# Reshaping a nanobody against a bacterial carrier domain

A phenylalanine on a helix, with valines and a glutamate nearby, marks the binding site on this carrier domain-containing protein from the Rhizobium/Agrobacterium group.

Target: MLDVRSIIRFSLEQSGLGPTRIAEVLAGSQMFGATGILNSLELVHFVARLSEELNIDVFTFMSDLDITSSTAFQSIDDLSRFIESKVNRAA

Starting nanobody: EVQLVESGGGLVQAGGSLRLSCAASGRTLSIDIVGWFRQAPGKERTFVARIVLRDGSTYYADSVKGRFTISRDNAKNTVYLQMNSLKPEDTAIYYCAAIVLAEDGEYLDYWGQGTQVTVSS

Modelled complex:
């Protein structure tokens, strides 16, 4: 069974975030934007690693995503819903 | 605002090699990820490889892993796909694509026109 939170945590670790910032993301802090935990470089790395973990190429993964006008990166809950929609469609 | 031009395609015998080039122009400093796709006749376009430009990290489709290598030359704004041990199944139009995360956060992608690779048996 796919554990979306574990996949997100692993992808954050692979993007170079330390445990404090990962814990803030997992607690629901805003992930991207002016007050977001990830800067733009970290977000690019995160998306590349996350798509790799989901076995979806990064271009397909990003095709339905508009990072700043989307709610997908507002919180871990929003991102989890986005991931579940991509995984369920693929099934 | 970003233009991509593929080159280096052609006819090659099975077991041979080709190197494809993807030359970028325009606002090239904004490009975050470059990838290669291919489309065989009558089939959907499929992922081949991608490179994250800032750190050089790569990811490959299973069908090409170990045979193809994606690389970059940032000074020339060019990404390469070195294709070794080519098989007839690699015959396709190869497309270069780029991802830009704009300052306003909009995801933008750009695609080249494609270059034909034909592998004869």
């Amino acid at each position: 069974m796919l554990d979306v939170r574990s996949i997100i945590r692993f992808s954050l670790e692979q993007s170079g975030l330390g445990p404090t910032r990962i814990a803030e993301v997992l607690a629901g802090s805003q992930m991207f934007g002016a007050t977001g935990i990830l800067n733009s470089l970290e977000l690019v790395h995160f998306v590349a690693r996350l798509s790799e973990e989901l076995n979806i190429d990064v271009f397909t993964f990003m095709s339905d995503l508009d990072i700043t006008s989307s709610t997908a990166f507002q919180s871990i809950d929003d991102l989890s819903r986005f991931i579940e929609s991509k995984v369920n469609r693929a099934a | 605002e970003v233009q991509l031009v593929e080159s280096g395609g052609g006819l090659v015998q099975a077991g041979g090699s080709l190197r494809l080039s993807c030359a970028a122009s325009g606002r090239t400093l904004s490009i975050d990820i470059v990838g290669w796709f291919r489309q065989a006749p009558g089939k959907e376009r499929t992922f081949v490889a991608r490179i994250v430009l800032r750190d050089g990290s790569t990811y490959y489709a299973d069908s090409v892993k170990g045979r193809f290598t994606i690389s970059r030359d940032n000074a020339k704004n060019t990404v390469y796909l070195q294709m070794n041990s080519l098989k007839p199944e690699d015959t396709a139009i190869y497309y270069c694509a780029a991802i830009v995360l704009a300052e306003d956060g909009e995801y933008l992608d750009y695609w080249g026109q494609g270059t034909q690779v034909t592998v004869s048996s």

All structures and binding outcomes here are computed, and none is measured in the lab. Numbering runs sequentially along each chain, without an antibody scheme. Each step changes the nanobody and is compared with the baseline, the best design so far. Changes carry forward only where stated.

## Step 1: I33M/V34I

Q: Would I33M/V34I in CDR1 disrupt binding?

A: Yes, severe disruption is predicted. Binder I33 rests against target V44, V58 and F59, while V34 only grazes that phenylalanine. The variant has no reliable placement. Longer, flexible methionine may suit this hydrophobic patch poorly, though V34I could also contribute.

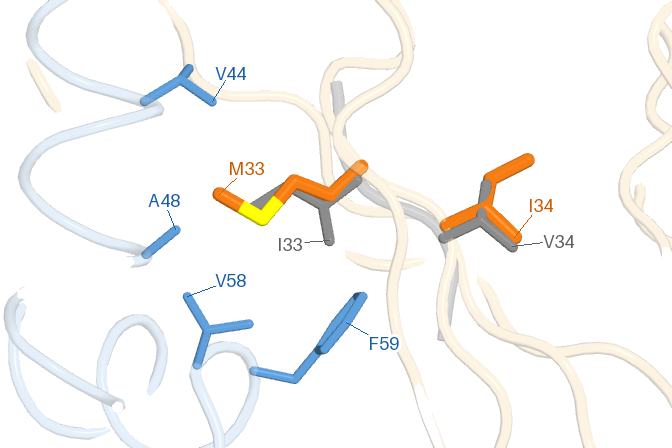
I33M/V34I near target V44, V58 and F59, with old side chains gray, new ones orange and target residues blue. Throughout, dashed lines are the polar contacts of just the one model drawn; the text counts only contacts that most of the models share.

## Step 2: Y59F/Y107W

Q: Does Y59F/Y107W do anything to binding?

A: Yes, it strengthens predicted binding, and both changes enter the baseline. In CDR3, Y107 touches only target M62, whereas tryptophan also reaches L43, V44, V47 and F73. Binder L101 gains target S40. In CDR2, phenylalanine stays against target E52 but loses tyrosine's hydrogen bond to N55. Tryptophan's broader hydrophobic coverage is the likelier source of the gain.

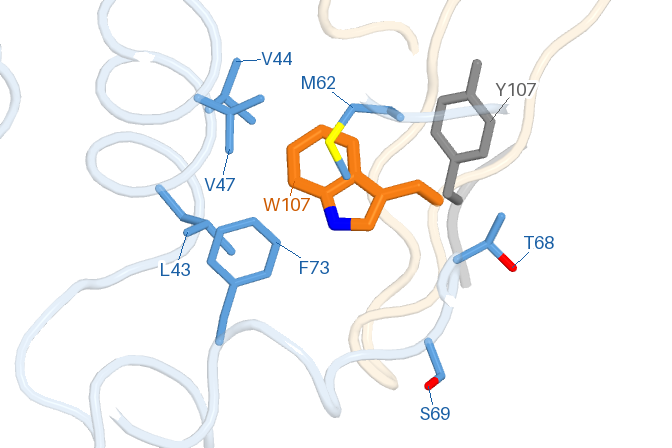
Y107W among target L43, V44, V47, M62 and F73.

## Step 3: D32T/R50L

Q: Would the nanobody bind better or worse after D32T/R50L?

A: Much worse, the prediction says. Binder D32 in CDR1 touches target V44, and R50 in CDR2 forms a salt bridge with target E52 while leaning on V58. Leucine cannot pair with a charge, which may help explain why no dependable pose emerges.

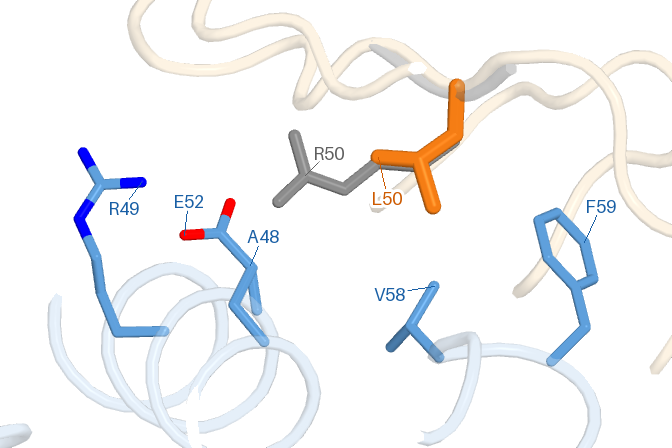
R50L overlaid on the baseline pose, near target E52 and V58.

## Step 4: R54K/A97M

Q: Is R54K/A97M worth making?

A: Probably not; binding is predicted to fall sharply. The nanobody docks differently. In CDR2, lysine loses arginine's contact with target L41. In CDR3, A97 sits against target F59, but methionine merely brushes V44. The space beside that ring may admit only a small side chain.

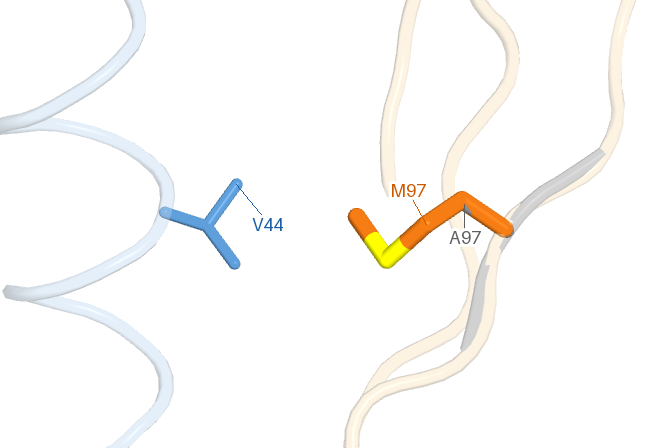
A97M near target V44, with the two nanobodies superimposed.

## Step 5: F59Y/L101I

Q: Which binds more strongly, F59Y/L101I or the baseline?

A: The baseline is predicted to. Binder position 59 touches target E52 with either ring. In CDR3, L101 contacts target F32, S40, L43 and V44, while isoleucine keeps only V44. Branching nearer the backbone seems to cost it reach.

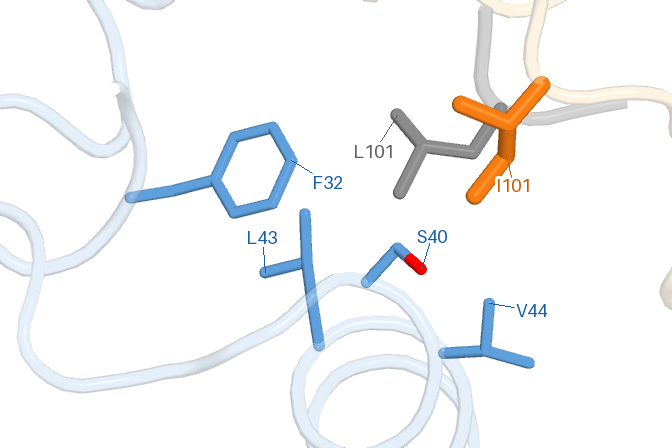
L101I beside target F32, S40, L43 and V44.

## Step 6: L101Y/W107I

Q: Is L101Y/W107I expected to increase affinity?

A: No; a large decrease is expected. These two CDR3 residues together cover target L43 and V44 and their surroundings, and the variant finds no convincing pose. Tyrosine may be too bulky for leucine's place, or isoleucine too small for tryptophan's.

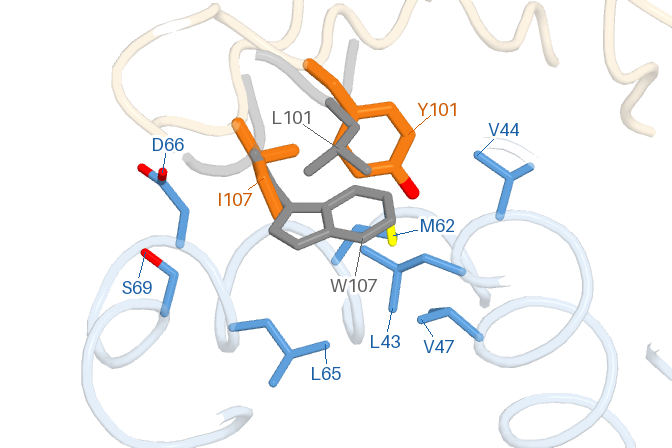
L101Y/W107I near target L43, V44, V47 and M62.

## Step 7: I33V/I99V

Q: Would I33V/I99V disrupt binding?

A: Yes, heavily, according to the prediction. Binder I33 and CDR3's I99 both press against target V58 and F59. Valine is just one carbon smaller, yet the docking becomes uncertain, suggesting that this patch needs close filling as well as hydrophobicity.

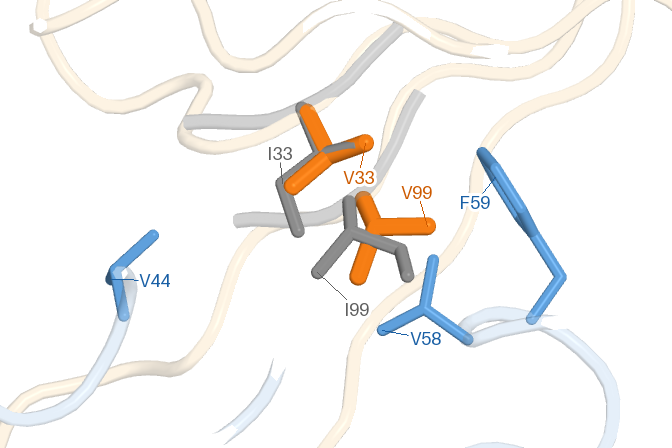
I33V/I99V overlaid on the baseline pose, beside target V44, V58 and F59.

## Step 8: D32I/D104R

Q: Does D32I/D104R do anything to binding?

A: Not really; it is predicted to be neutral, and the baseline stays. Binder I32 adds target L41 and H45 to aspartate's V44 contact, while CDR3 position 104 has no lasting contact either way. Elsewhere, gains may offset losses: binder R50 gains a hydrogen bond to target A48's backbone, for example, but binder I33 loses V44.

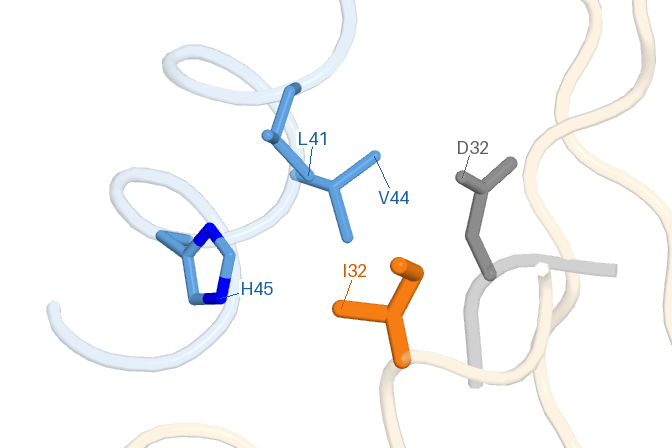
D32I beside target L41, V44 and H45.

## Step 9: E103D/D109T

Q: Would the nanobody bind better or worse after E103D/D109T in CDR3?

A: Better, as modelled, and both changes join the baseline. Position 103 makes no stable contact before or after. T109 meets target F59, which aspartate does not. An uncharged, methyl-bearing side chain plausibly suits the ring, although its effect is not isolated.

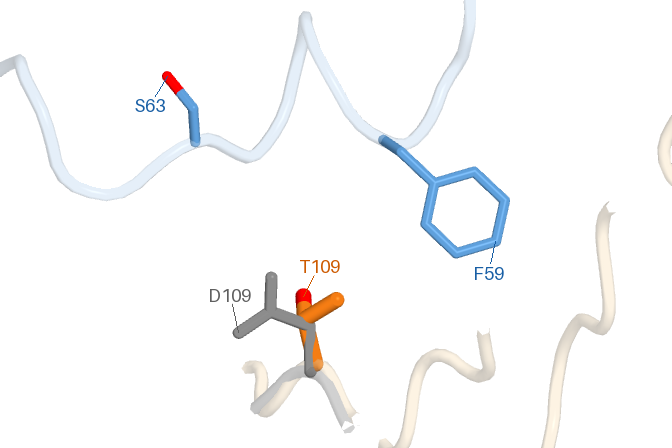
D109T near target F59 and S63.

## Step 10: R50M/W107V

Q: Is R50M/W107V worth making?

A: Probably not; a steep fall in binding is predicted. In a different pose, binder M50 touches target V44, and the salt bridge to E52 is gone. Binder V107 reaches only target L65, abandoning tryptophan's L43, V44, V47, M62 and S69. Either loss could unseat the nanobody.

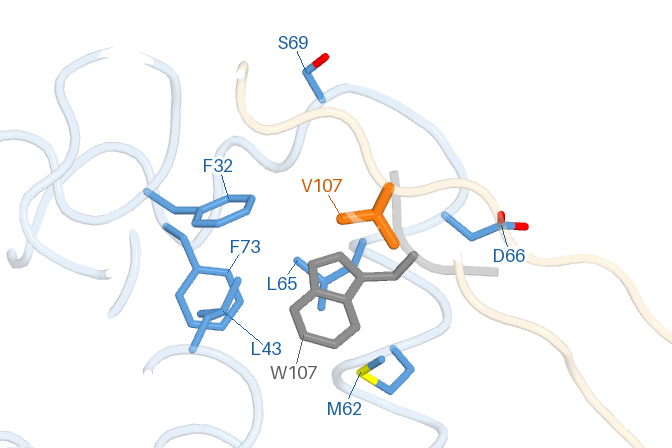
W107V near target L43, M62, L65 and S69.

## Step 11: I99D/L101R

Q: Which binds more strongly, I99D/L101R or the baseline?

A: The baseline, by a wide predicted margin. Charges replace the CDR3 side chains facing target V58 and F59, and S40, L43 and V44. No credible pose results, probably because shedding water from charged groups is costly against a largely nonpolar surface.

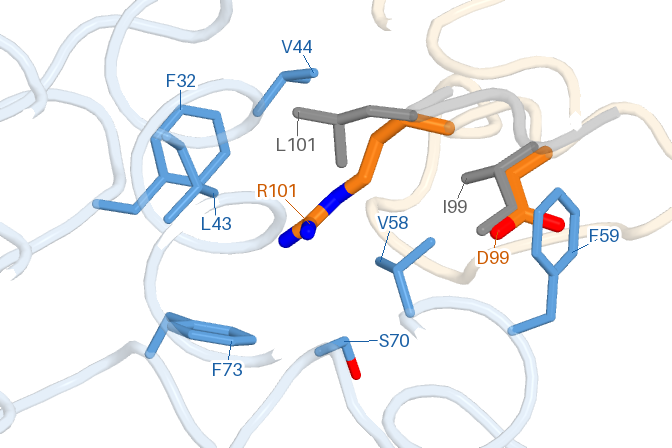
I99D/L101R overlaid on the baseline pose, near target L43, V44, V58 and F59.

## Step 12: V34I/L101M

Q: Is V34I/L101M expected to increase affinity?

A: No; a decrease is expected. Binder position 34 still only skims target F59. Methionine keeps leucine's target partners S40, L43 and V44 and adds F32, while binder W107 loses target S69. The contacts give no clear reason for the decline.

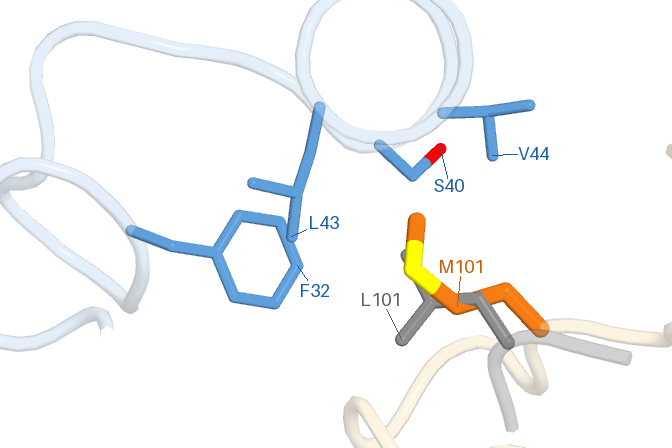
L101M beside target F32, S40, L43 and V44.

## Step 13: I33L/L101Q

Q: Would I33L/L101Q disrupt binding?

A: Yes, a large loss is predicted. The pose shifts, and binder L33 keeps target V44 but loses V58 and F59. Polar Q101 holds none of leucine's contacts. Binder I99 trades target V58 for M62, and framework F47 leaves target D57. Shape at 33 and polarity at 101 may both matter.

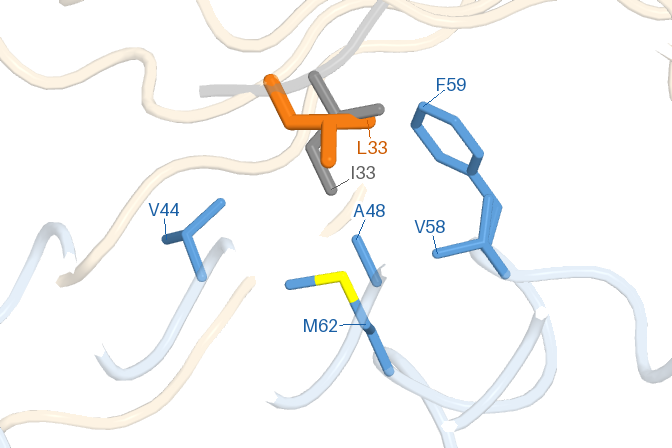
I33L near target V44, V58 and F59.

## Step 14: R54I/A98P

Q: Does R54I/A98P do anything to binding?

A: Yes, it greatly weakens predicted binding. Binder position 54 still touches target L41, position 98 still grazes target F59, and W107 loses target S69. So little movement leaves the drop unexplained, though proline could strain the base of CDR3.

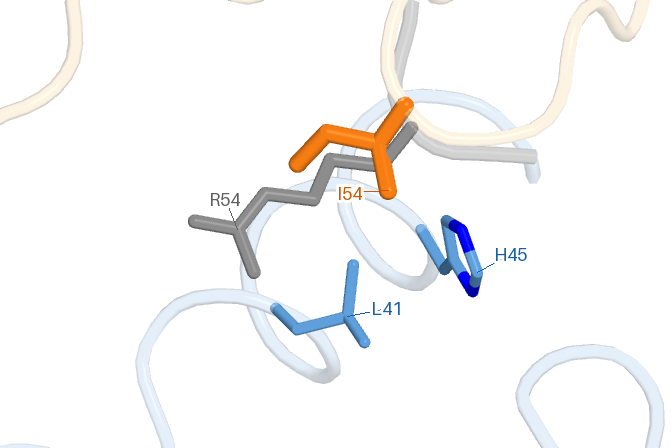
R54I beside target L41 and H45.

## Step 15: I33R/L101G

Q: Would the nanobody bind better or worse after I33R/L101G?

A: Far worse, by prediction, with no trustworthy pose. Arginine brings a charge to isoleucine's place against target V44, V58 and F59. Glycine removes the side chain covering target S40, L43 and V44. Both probably undermine the hydrophobic interface.

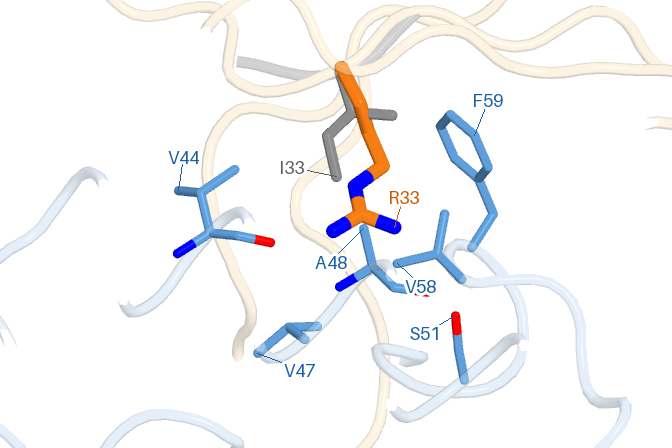
I33R overlaid on the baseline pose, near target V44, V58 and F59.

## Step 16: R54Y/L101I

Q: Is R54Y/L101I worth making?

A: Probably not; predicted binding falls a long way. Binder Y54 keeps target L41 and adds H45, and binder I99 gains target M62. However, I101 again holds only target V44, losing S40 and L43. The repeat casts suspicion on isoleucine here without clearing tyrosine.

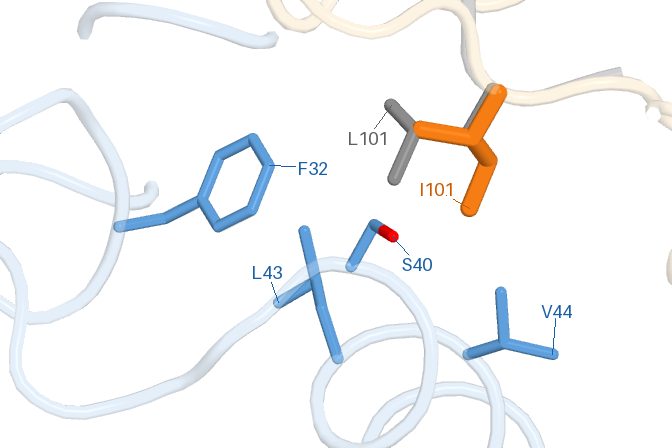
L101I beside target S40, L43 and V44.

## Step 17: V34E/R50H

Q: Which binds more strongly, V34E/R50H or the baseline?

A: The baseline is predicted to be far stronger. Binder E34 loses valine's faint contact with target F59. Binder H50 touches target V58 but forms no salt bridge with E52. Shorter and mostly uncharged, histidine is probably a poor substitute for arginine, though the added glutamate may also hurt.

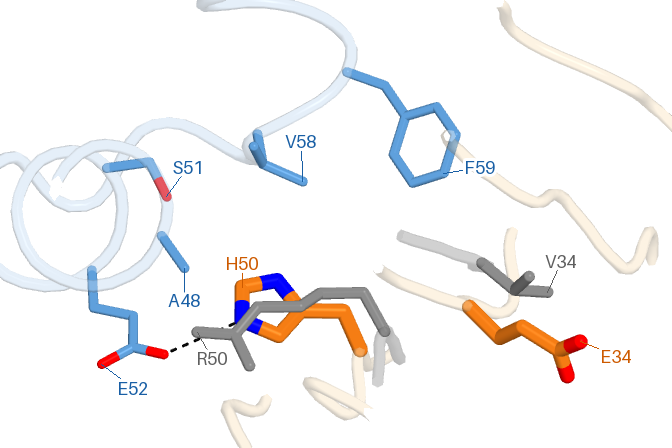
V34E/R50H near target E52, V58 and F59.

## Step 18: D32A/G35K

Q: Is D32A/G35K in CDR1 expected to increase affinity?

A: No; a large decrease is expected, and the docking is unresolved. Binder D32 touches target V44, while G35 lies at the edge of target F59. A long, charged lysine may not fit in glycine's place, but alanine's share is unknown.

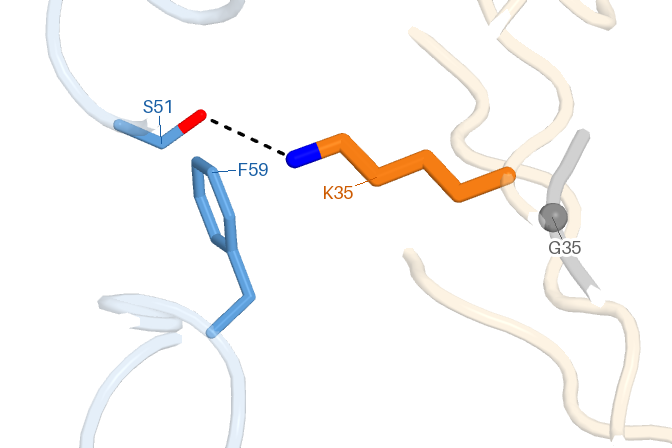
G35K near target S51 and F59.

## Step 19: D55G/F59Y

Q: Would D55G/F59Y in CDR2 disrupt binding?

A: No, it enhances predicted binding, and both changes are kept. Glycine gives up aspartate's hydrogen bond to target H45, but binder V52 now touches that histidine and R54's backbone hydrogen-bonds to it. Binder Y59 meets target E52 just as phenylalanine does. Glycine may let the loop settle against the helix, although neither change is tested alone.

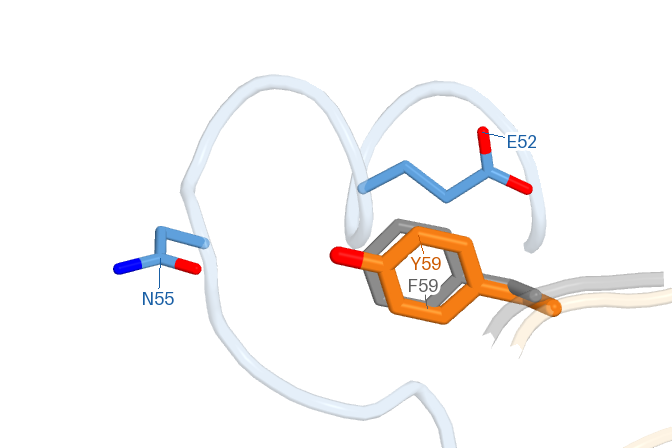
F59Y beside target E52 and N55.

## The resulting design

The best design is the one from step 19: EVQLVESGGGLVQAGGSLRLSCAASGRTLSIDIVGWFRQAPGKERTFVARIVLRGGSTYYADSVKGRFTISRDNAKNTVYLQMNSLKPEDTAIYYCAAIVLADDGEWLTYWGQGTQVTVSS

It differs from the start by D55G/E103D/Y107W/D109T, with position 59 back at tyrosine. It is predicted to bind far better than the start, with moderate confidence in the interface.

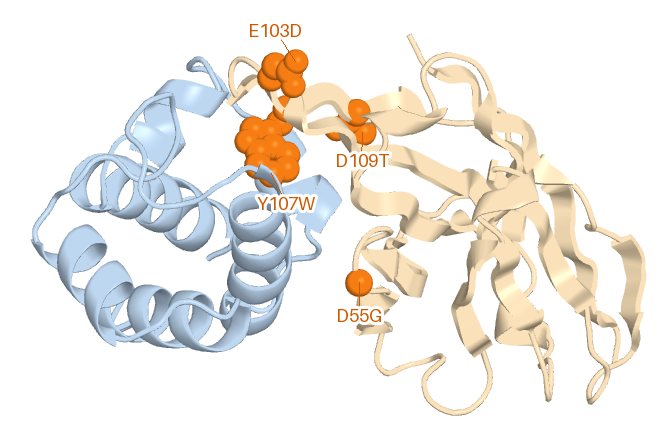
The final complex, with the target pale blue, the nanobody pale orange and side chains differing from the start as orange spheres.

## What this target wants

The predictions favor closely fitted hydrophobic side chains. Binder I33 and I99 cover target V58 and F59, with small A97 and framework F37 also against the ring. L101 covers target F32, S40, L43 and V44, and W107 spans target L43, V44, V47, M62, S69 and F73. Threonine at 109 accompanies a gain, but its contact with target F59 does not persist in the final model.

In CDR2, they favor R50 paired with target E52, an aromatic residue at 59, R54 against target L41, and glycine at 55 in a loop that meets target H45.

They disfavor charges at binder positions 33, 99 and 101, smaller residues at 107, bulk at 35 and 97, and loss of arginine at 50 or 54. Even conservative replacements of I33 or L101 accompany predicted losses. Because every step pairs two changes, these preferences remain inferences.